The target was a winged helix-turn-helix transcriptional regulator from Nonomuraea.

Target sequence: MDIDPDGIRAPYLQLADTLRARIETGEFPPGRKVPSQTQLEEESGLSRNTVKKALDVLKSEGLLITAPGRGLFVTGPDNTSPT

Starting antibody Fv, with VH and VL each numbered sequentially: VH: QVQLVQSGAEVKKPGSSVKVSCKASGGTFGRFAFGWVRQAPGQGLEWVGSVSRYDGKANYARKFQGRVTITADKSSNIAYMELTSLRFEDTAVYYCARLRLLIDDDDTVIIIAYMNVWGQGTTVTVSS VL: QSALTQPPSASGSPGQSVTISCTGTYNNIGDDNFVSWYQQHAGKVPKLMIFEDSVRQSGVPDRFSGSKSGNTASLTVSGLQAEDEADYYCSSYDDSLNTFVFGGGTKLTVL

Computed backbone of the complex, before any changes:
């Protein structure tokens, strides 16, 4: 995972960008589990608080949601169109 | 953008029943569930219950158990809430809302009530 | 009787901060229970503002913030504006009742 801690874009936004791209490319199917916060800390080398900030960005964008006791999930895109 | 469109206002007598519909249309659809919330005049929000569109399982708040039936058409994007043995205190606006539906690795279905999409509301008036 | 307790009213002047509390039990506001906050203007449908205790829904100004400590959740509205005048409801899943519950609501008045 390519996070530049000295770059202009804050590390938590860089992580959010990376995860958004992974979701958009279909690596994580809608409604399915994604890597845990702990796994993302290990993959990125970022602190727990920085990873949480990145996840909160994606949650506010409607891309992620936490199910208590179950973990972190891609919020299903609203794109299974009946039209 | 997902939209929820509810059936029109109802005027009912005590002891009768009402059935309110909620149709999801427009935008994109994923797996989801329908939630029902009511609000009596001048009162707060009150949870009624939910139904999963995929397995048809419903959950009801204890207050409504035995009087409410919430269903979803297995082949459509329409849910129904039927409330029986109507009383004057059942006079309220009844809202449907989209709930998120998630599937865990063990195929457990999880419903999350972060209601960011709401129907316009259906006014049900119970009067003599 | 609401399972979650909110003050019935709160008020502030433009530019001030107001905090609305939501108190429950370990069964509905605890480490494993998430709190959501809804805003409702008179005659309008409710609007989701905060979920997962502190995450702002898309399009919600950053002057709205949520927090949770022990069995109490809080919604803070900073830089209060006239359009913030509305009813505010907290919500969570109650593990004992096996259902979602709402607070009784707080009418926020902007003086």
């Amino acid at each position: 995972m390519d996070i530049d801690p000295d770059g202009i874009r804050a590390p938590y936004l860089q992580l959010a960008d990376t995860l958004r791209a992974r979701i958009e490319t279909g690596e994580f199917p809608p409604g399915r589990k994604v890597p845990s916060q702990t796994q993302l800390e290990e993959e990125s080398g970022l602190s727990r608080n920085t990873v949480k900030k990145a996840l909160d960005v994606l949650k506010s964008e409607g891309l992620l949601i936490t199910a208590p006791g179950r973990g972190l999930f891609v919020t299903g895109p609203d794109n299974t169109s009946p039209t | 953008q997902v939209q929820l469109v509810q059936s029109g206002a109802e005027v009912k007598k005590p002891g009768s029943s009402v059935k309110v519909s909620c149709k999801a249309s427009g935008g994109t659809f994923g797996r989801f569930a329908f939630g029902w919330v009511r609000q009596a005049p001048g009162q707060g929000l009150e949870w009624v219950g939910s139904v999963s569109r995929y397995d048809g399982k419903a959950n009801y708040a204890r207050k409504f158990q035995g009087r409410v039936t919430i269903t979803a058409d297995k082949s459509s994007n329409i849910a129904y809430m039927e409330l029986t043995s109507l009383r004057f205190e059942d006079t309220a606006v009844y809202y449907c809302a989209r709930l998120r539906l998630l599937i865990d690795d063990d195929d457990t279905v999880i419903i999350i009530a972060y209601m960011n999409v709401w129907g316009q509301g259906t006014t049900v008036t119970v009067s003599s | 009787q609401s399972a979650l307790t909110q003050p019935p009213s709160a008020s502030g002047s433009p530019g001030q901060s107001v905090t609305i509390s939501c108190t429950g039990t370990y069964n509905n506001i605890g480490d494993d229970n998430f709190v959501s906050w809804y805003q409702q203007h008179a005659g309008k449908v409710p609007k989701l503002m905060i979920f997962e205790d502190s995450v702002r829904q898309s399009g919600v100004p950053d002057r709205f913030s949520g927090s949770k400590s022990g069995n109490t959740a809080s919604l803070t509205v900073s830089g209060l504006q006239a359009e913030d005048e509305a009813d505010y409801y907290c919500s969570s899943y109650d593990d004992s009742l096996n259902t979602f519950v709402f607070g009784g609501g707080t009418k926020l008045t902007v003086l």

All structures and binding effects here were computed, and only experiments could confirm them.

The first candidate combined VH F29N, I103H and T108D with VL R56L. Phe29 in CDR-H1 had packed on the target's tail, while Ile103 and Thr108 in CDR-H3 met target Arg32 and Arg70. Arg56 in CDR-L2 grazed target Ser60. Computed binding went down sharply. No reliable pose emerged, so the cause was unclear.

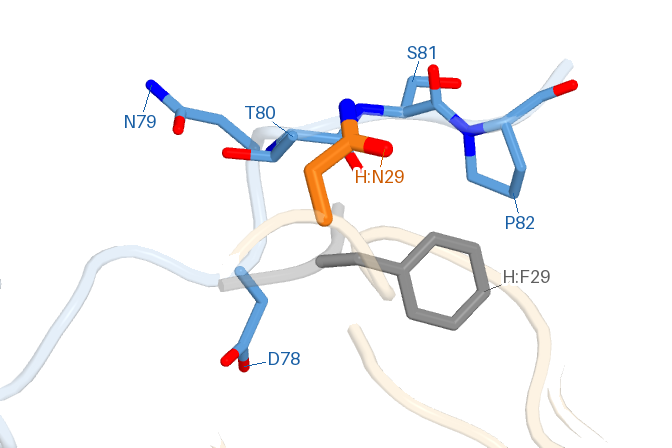
VH F29N laid onto the earlier pose near target Asp78 to Pro82, with the old side chain gray, the new one orange and the target blue. Dashes in these pictures mark polar contacts in a single prediction; the text follows the consensus of the predictions, so the two can differ.

Next came VH F29K, G30Y, R100M and L102I. Besides Phe29 and the noncontacting Gly30, these replaced Arg100, which packed on target Ile65 and Thr75 and salt-bridged Asp78, and Leu102, which packed on target Ile65 and Phe73. The modelled interaction was about unchanged. Met100 and Ile102 kept the packing, suggesting that it mattered more than the lost salt bridge and tail contacts.

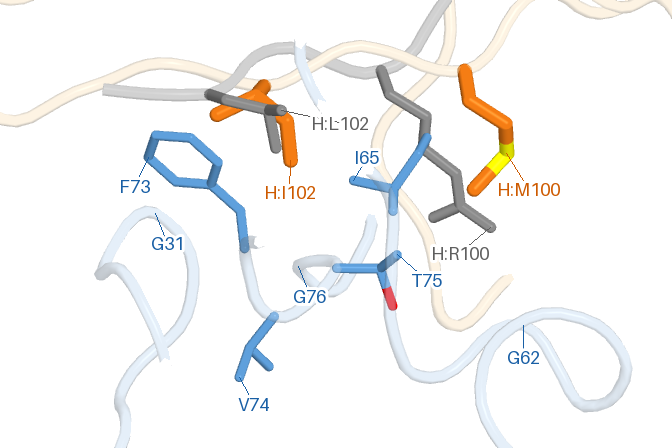
VH L102I and R100M near target Ile65, Phe73 and Thr75.

The third candidate carried VH R98Q and Y114W with VL S54T. Arg98 had salt-bridged target Asp78, Tyr114 lay against target Ile65, and Ser54 brushed target Lys52. The calculation strongly disfavored it. The lost charge or bulkier ring might have hurt, but there was no dependable pose to examine.

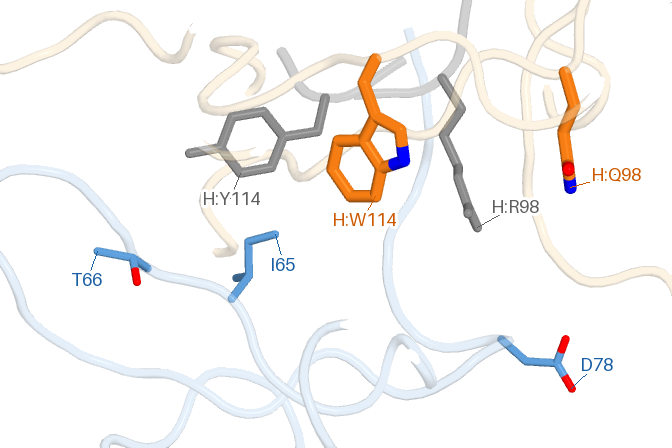
VH Y114W and R98Q near target Ile65, Thr66 and Asp78.

VH R31S and Y114F were then paired with VL F51L and S54N. Besides Tyr114 and Ser54, this replaced Arg31, which had no steady contact, and the framework residue Phe51, which packed on target Lys59. The predicted effect was negative. An uncertain pose again left the reason open.

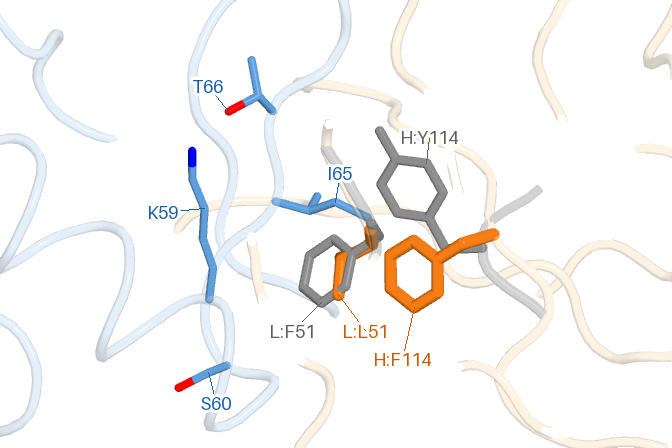
VL F51L and VH Y114F laid onto the earlier pose near target Lys59 and Ile65.

The fifth candidate made VH F29S, R100W and I103V with VL S58R. Phe29 had contacted the target's tail, Arg100 its Ile65, Thr75, Gly76 and Asp78, and Ile103 its Arg32. Ser58 shared a backbone hydrogen bond with target Ser60. Computed binding went up greatly, making this the running best.

Trp100 packed on target Ile65 and Thr75, Val103 added a backbone hydrogen bond with target Gly31, and VL Arg58 kept its backbone bond. The tail packing and both salt bridges to target Asp78 disappeared. A broad ring on a largely nonpolar patch and an extra backbone bond plausibly helped, though no change was isolated.

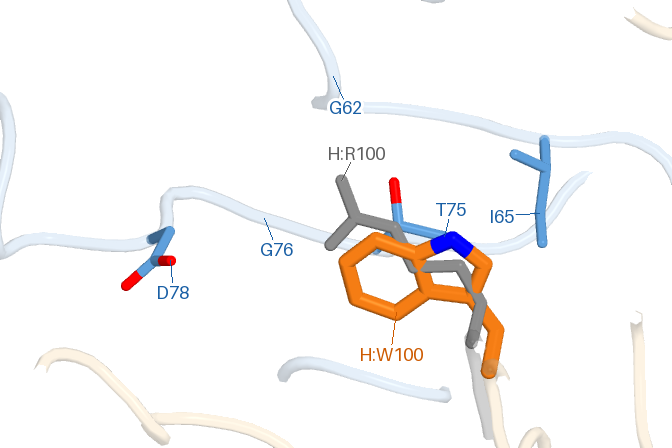
VH R100W near target Ile65, Thr75, Gly76 and Asp78.

On that background came VH L102F, D105N and D106A. Leu102 had rested on target Ile65 and Phe73, Asp105 grazed target Lys33, and Asp106 salt-bridged target Arg70. This was expected to be a much weaker binder. The pose shifted, Phe102 traded target Ile65 for Ala67, and the salt bridges from VH Asp104 to Lys33 and from position 106 to Arg70 vanished. Added bulk and reduced negative charge may both have contributed.

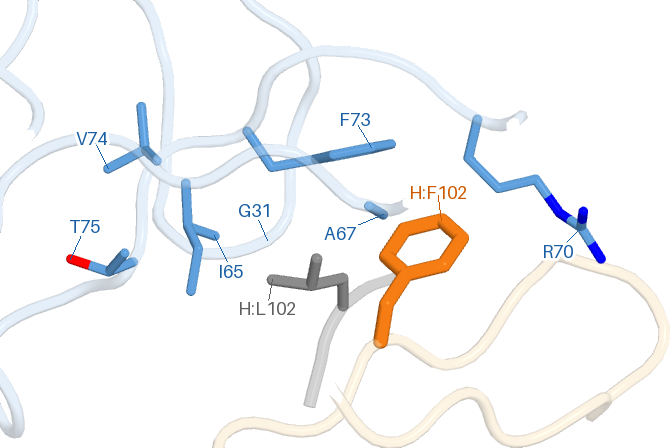
VH L102F near target Ile65, Ala67 and Phe73.

The seventh candidate combined VH G27A, L101M and D104N. Gly27 and Leu101 made only glancing contacts, whereas Asp104 salt-bridged both target Lys33 and Arg70. The modelled interaction got weaker. Asn104 hydrogen-bonded to target Arg32 and Lys33, and nearby VH aspartates formed new salt bridges, but Arg70 lost its pairing with VH Asp106 as well. A neutral amide probably could not hold two positive side chains as the carboxylate had.

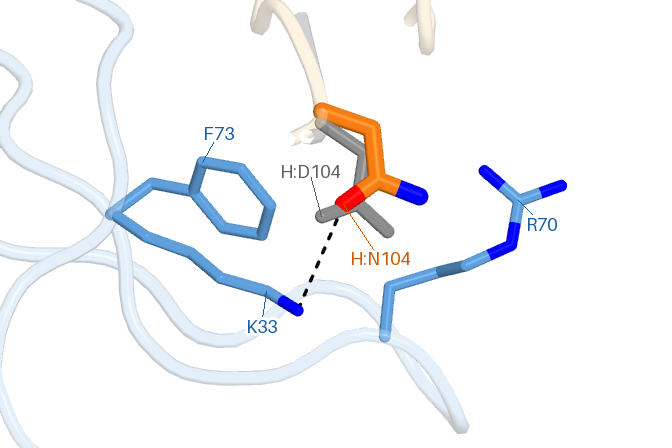
VH D104N near target Lys33, Arg70 and Phe73.

VH L102V was tried alone, shortening the side chain against target Ile65 and Phe73. Computed binding held about level, and the running best stayed. Valine reached both partners, so a smaller branched hydrophobe appeared sufficient.

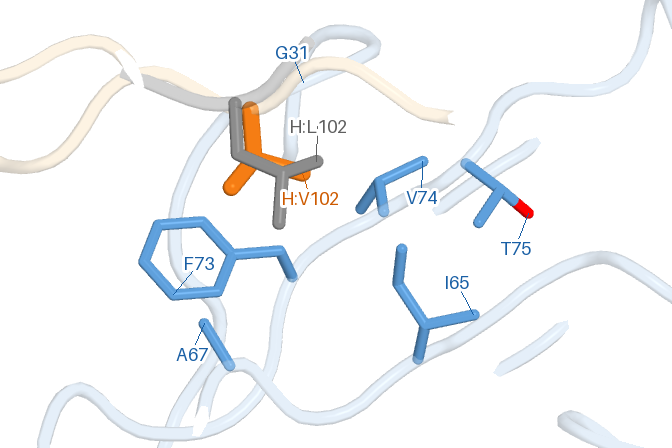
VH L102V near target Ile65 and Phe73.

The ninth candidate made VH L102T, V103M and Y114I. Leu102 and Tyr114 had shared target Ile65, and Val103 held target Gly31 and Arg32. The predicted effect was strongly negative. Ile114 kept its packing, but Thr102 lost Ile65 and hydrogen-bonded to the Gly31 backbone, while Met103 lost its backbone bond. Threonine is about the size of valine, so polarity was one suspect, though the accompanying changes could also have been responsible.

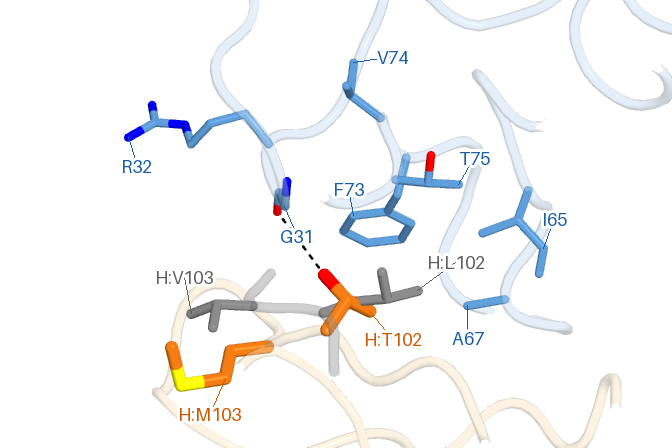
VH L102T and V103M near target Gly31, Arg32, Ile65 and Phe73.

Next were VH W100F and I112P with VL F34M and E52Y. Trp100, Ile112 and Phe34 had together covered target Ile65 through Pro68, and Glu52 salt-bridged target Lys59 and hydrogen-bonded to Thr66. Computed binding dropped steeply. No trustworthy pose remained, although proline could have distorted CDR-H3 and tyrosine could not supply glutamate's charge.

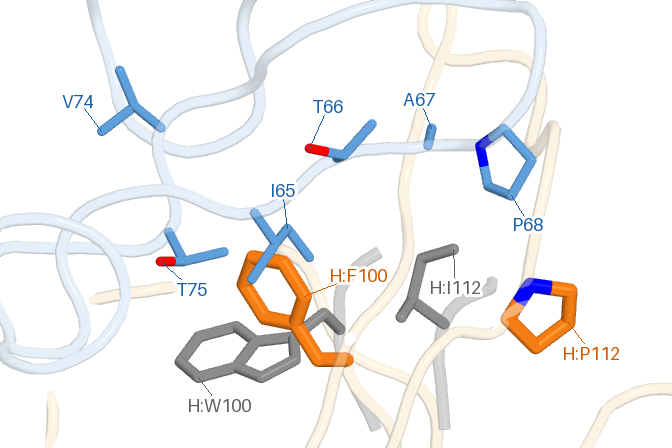
VH W100F and I112P laid onto the earlier pose near target Ile65, Ala67 and Thr75.

The eleventh candidate joined VH L102N and Y114L to VL E52N, replacing two neighbors of target Ile65 and the acidic partner of target Lys59. It was heavily disfavored by the calculation. Its placement was unresolved, so lost hydrophobic cover and lost charge pairing remained only possible explanations.

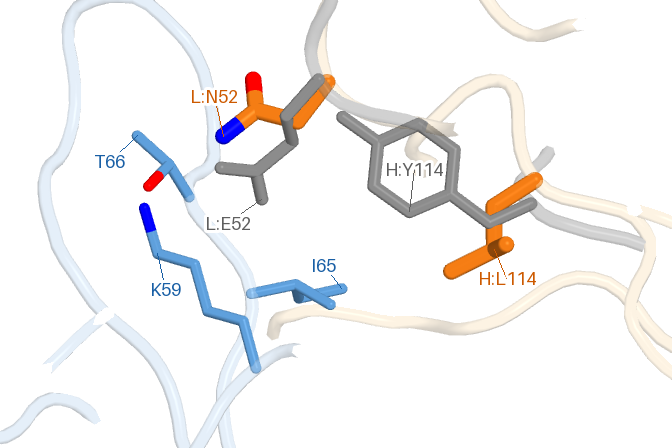
VL E52N and VH Y114L laid onto the earlier pose near target Lys59, Ile65 and Thr66.

VH L102V returned alongside VL V55I and Q57P. Leu102 had packed on target Ile65 and Phe73, while in CDR-L2 Val55 touched target Lys59 and Gln57 skimmed Ser60. The modelled interaction got stronger, and this became the running best. Val102 packed on target Gly31 and Phe73, and Ile55 spread across target Asp56, Lys59 and Ser60. Since L102V alone had been neutral, the gain probably involved VL, through fuller packing on the target helix or a loop stiffened by proline.

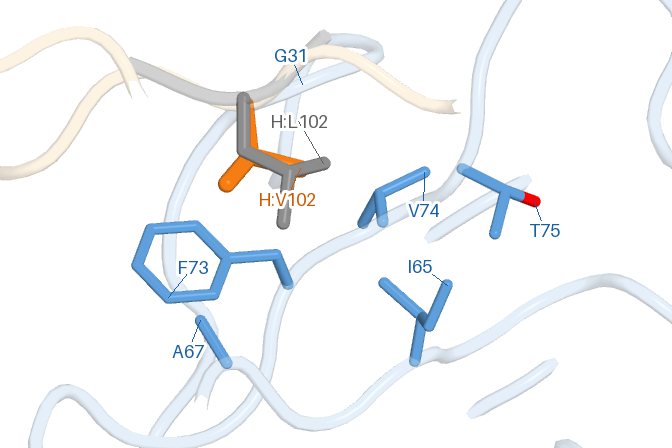
VH L102V near target Gly31, Ile65 and Phe73.

VH L101E then changed a single CDR-H3 residue that had only brushed target Gly31. The predicted effect was positive, and the change was carried forward. Glu101 made just as little contact, although VH Trp100 now also packed on target Gly76. The contacts did not clearly explain the gain; a longer-range attraction to the target's basic residues was one possibility.

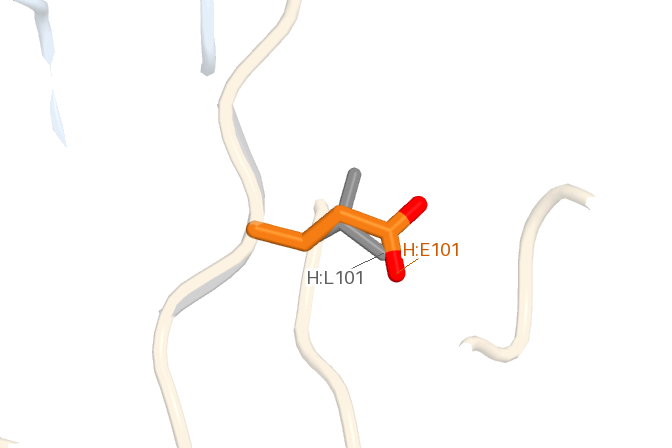
VH L101E, with no target residue near enough to be drawn.

The fourteenth candidate combined VH G27A, E101N and I112V with VL P57S. Ile112 had packed on target Ile65 and Ala67, and the other three touched the target only lightly. Computed binding went down by a wide margin. Val112 kept both partners, and VH Trp100 lost target Gly76. That seemed too little to explain the drop, so charge or loop shape may have mattered.

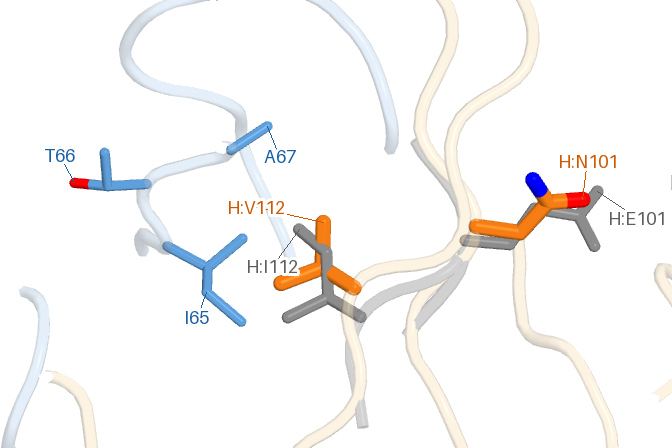
VH I112V and E101N near target Ile65, Thr66 and Ala67.

Another candidate made VH V102N and D106A with VL F51M. Val102 had packed on target Gly31, Ile65 and Phe73, Asp106 paired with target Arg70, and Phe51 lay on target Lys59. The modelled interaction got far weaker. Met51 kept its contact, but the pose shifted, Asn102 left Ile65 and Phe73, and salt bridges to Arg70 and Lys33 were lost. A polar group probably suited the hydrophobic patch poorly, and alanine could not pair with arginine.

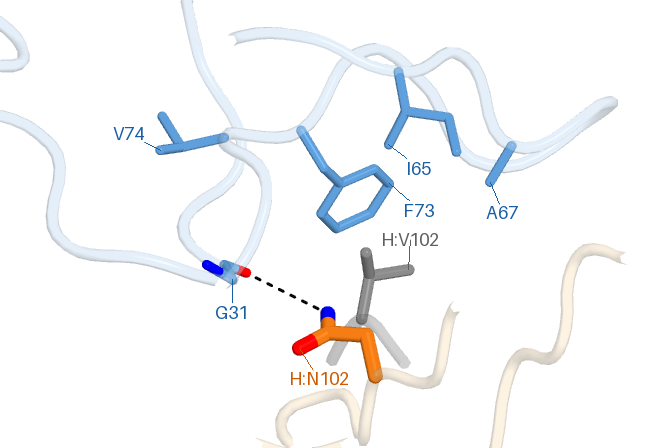
VH V102N near target Gly31, Ile65 and Phe73.

The best design overall was the thirteenth candidate, expected to be a much stronger binder than the start. It carried VH F29S, R100W, L101E, L102V and I103V, plus VL V55I, Q57P and S58R.

Final sequence: VH: QVQLVQSGAEVKKPGSSVKVSCKASGGTSGRFAFGWVRQAPGQGLEWVGSVSRYDGKANYARKFQGRVTITADKSSNIAYMELTSLRFEDTAVYYCARLWEVVDDDDTVIIIAYMNVWGQGTTVTVSS VL: QSALTQPPSASGSPGQSVTISCTGTYNNIGDDNFVSWYQQHAGKVPKLMIFEDSIRPRGVPDRFSGSKSGNTASLTVSGLQAEDEADYYCSSYDDSLNTFVFGGGTKLTVL

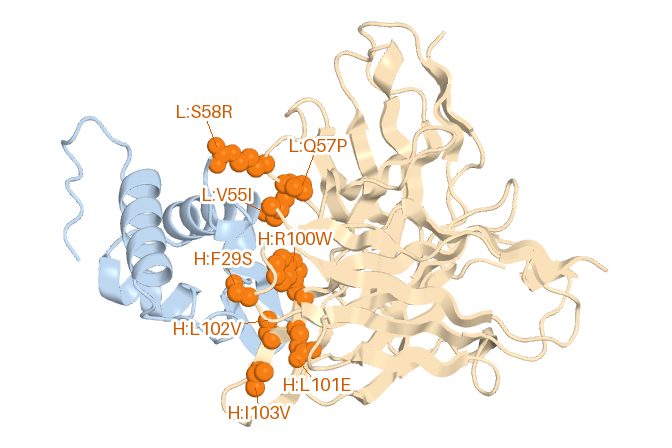
The final complex, with the target pale blue, the binder pale orange and the changed side chains as orange spheres.

Overall, the predictions favored hydrophobic cover over the target's strand residues Ile65, Ala67 and Phe73, supplied by VH Trp100, a modest aliphatic residue at 102, Ile110, Ile112 and Tyr114. Beside that patch, they favored VH Asp104 and Asp106 facing target Lys33 and Arg70, glutamate at VH 101, and a backbone bond from VH Val103 to target Gly31. In VL, the favored arrangement had Glu52 pairing with target Lys59, Phe34 on target Thr66 and Pro68, and Phe51 and Ile55 against the target helix. Packing on the target's tail appeared dispensable.

The calculation disfavored every candidate that put a polar or aromatic residue at VH 102, removed the charge of VH Asp104, VH Asp106 or VL Glu52, or replaced VH Tyr114. Those changes always came with others, so each remained a likely hazard rather than a demonstrated one.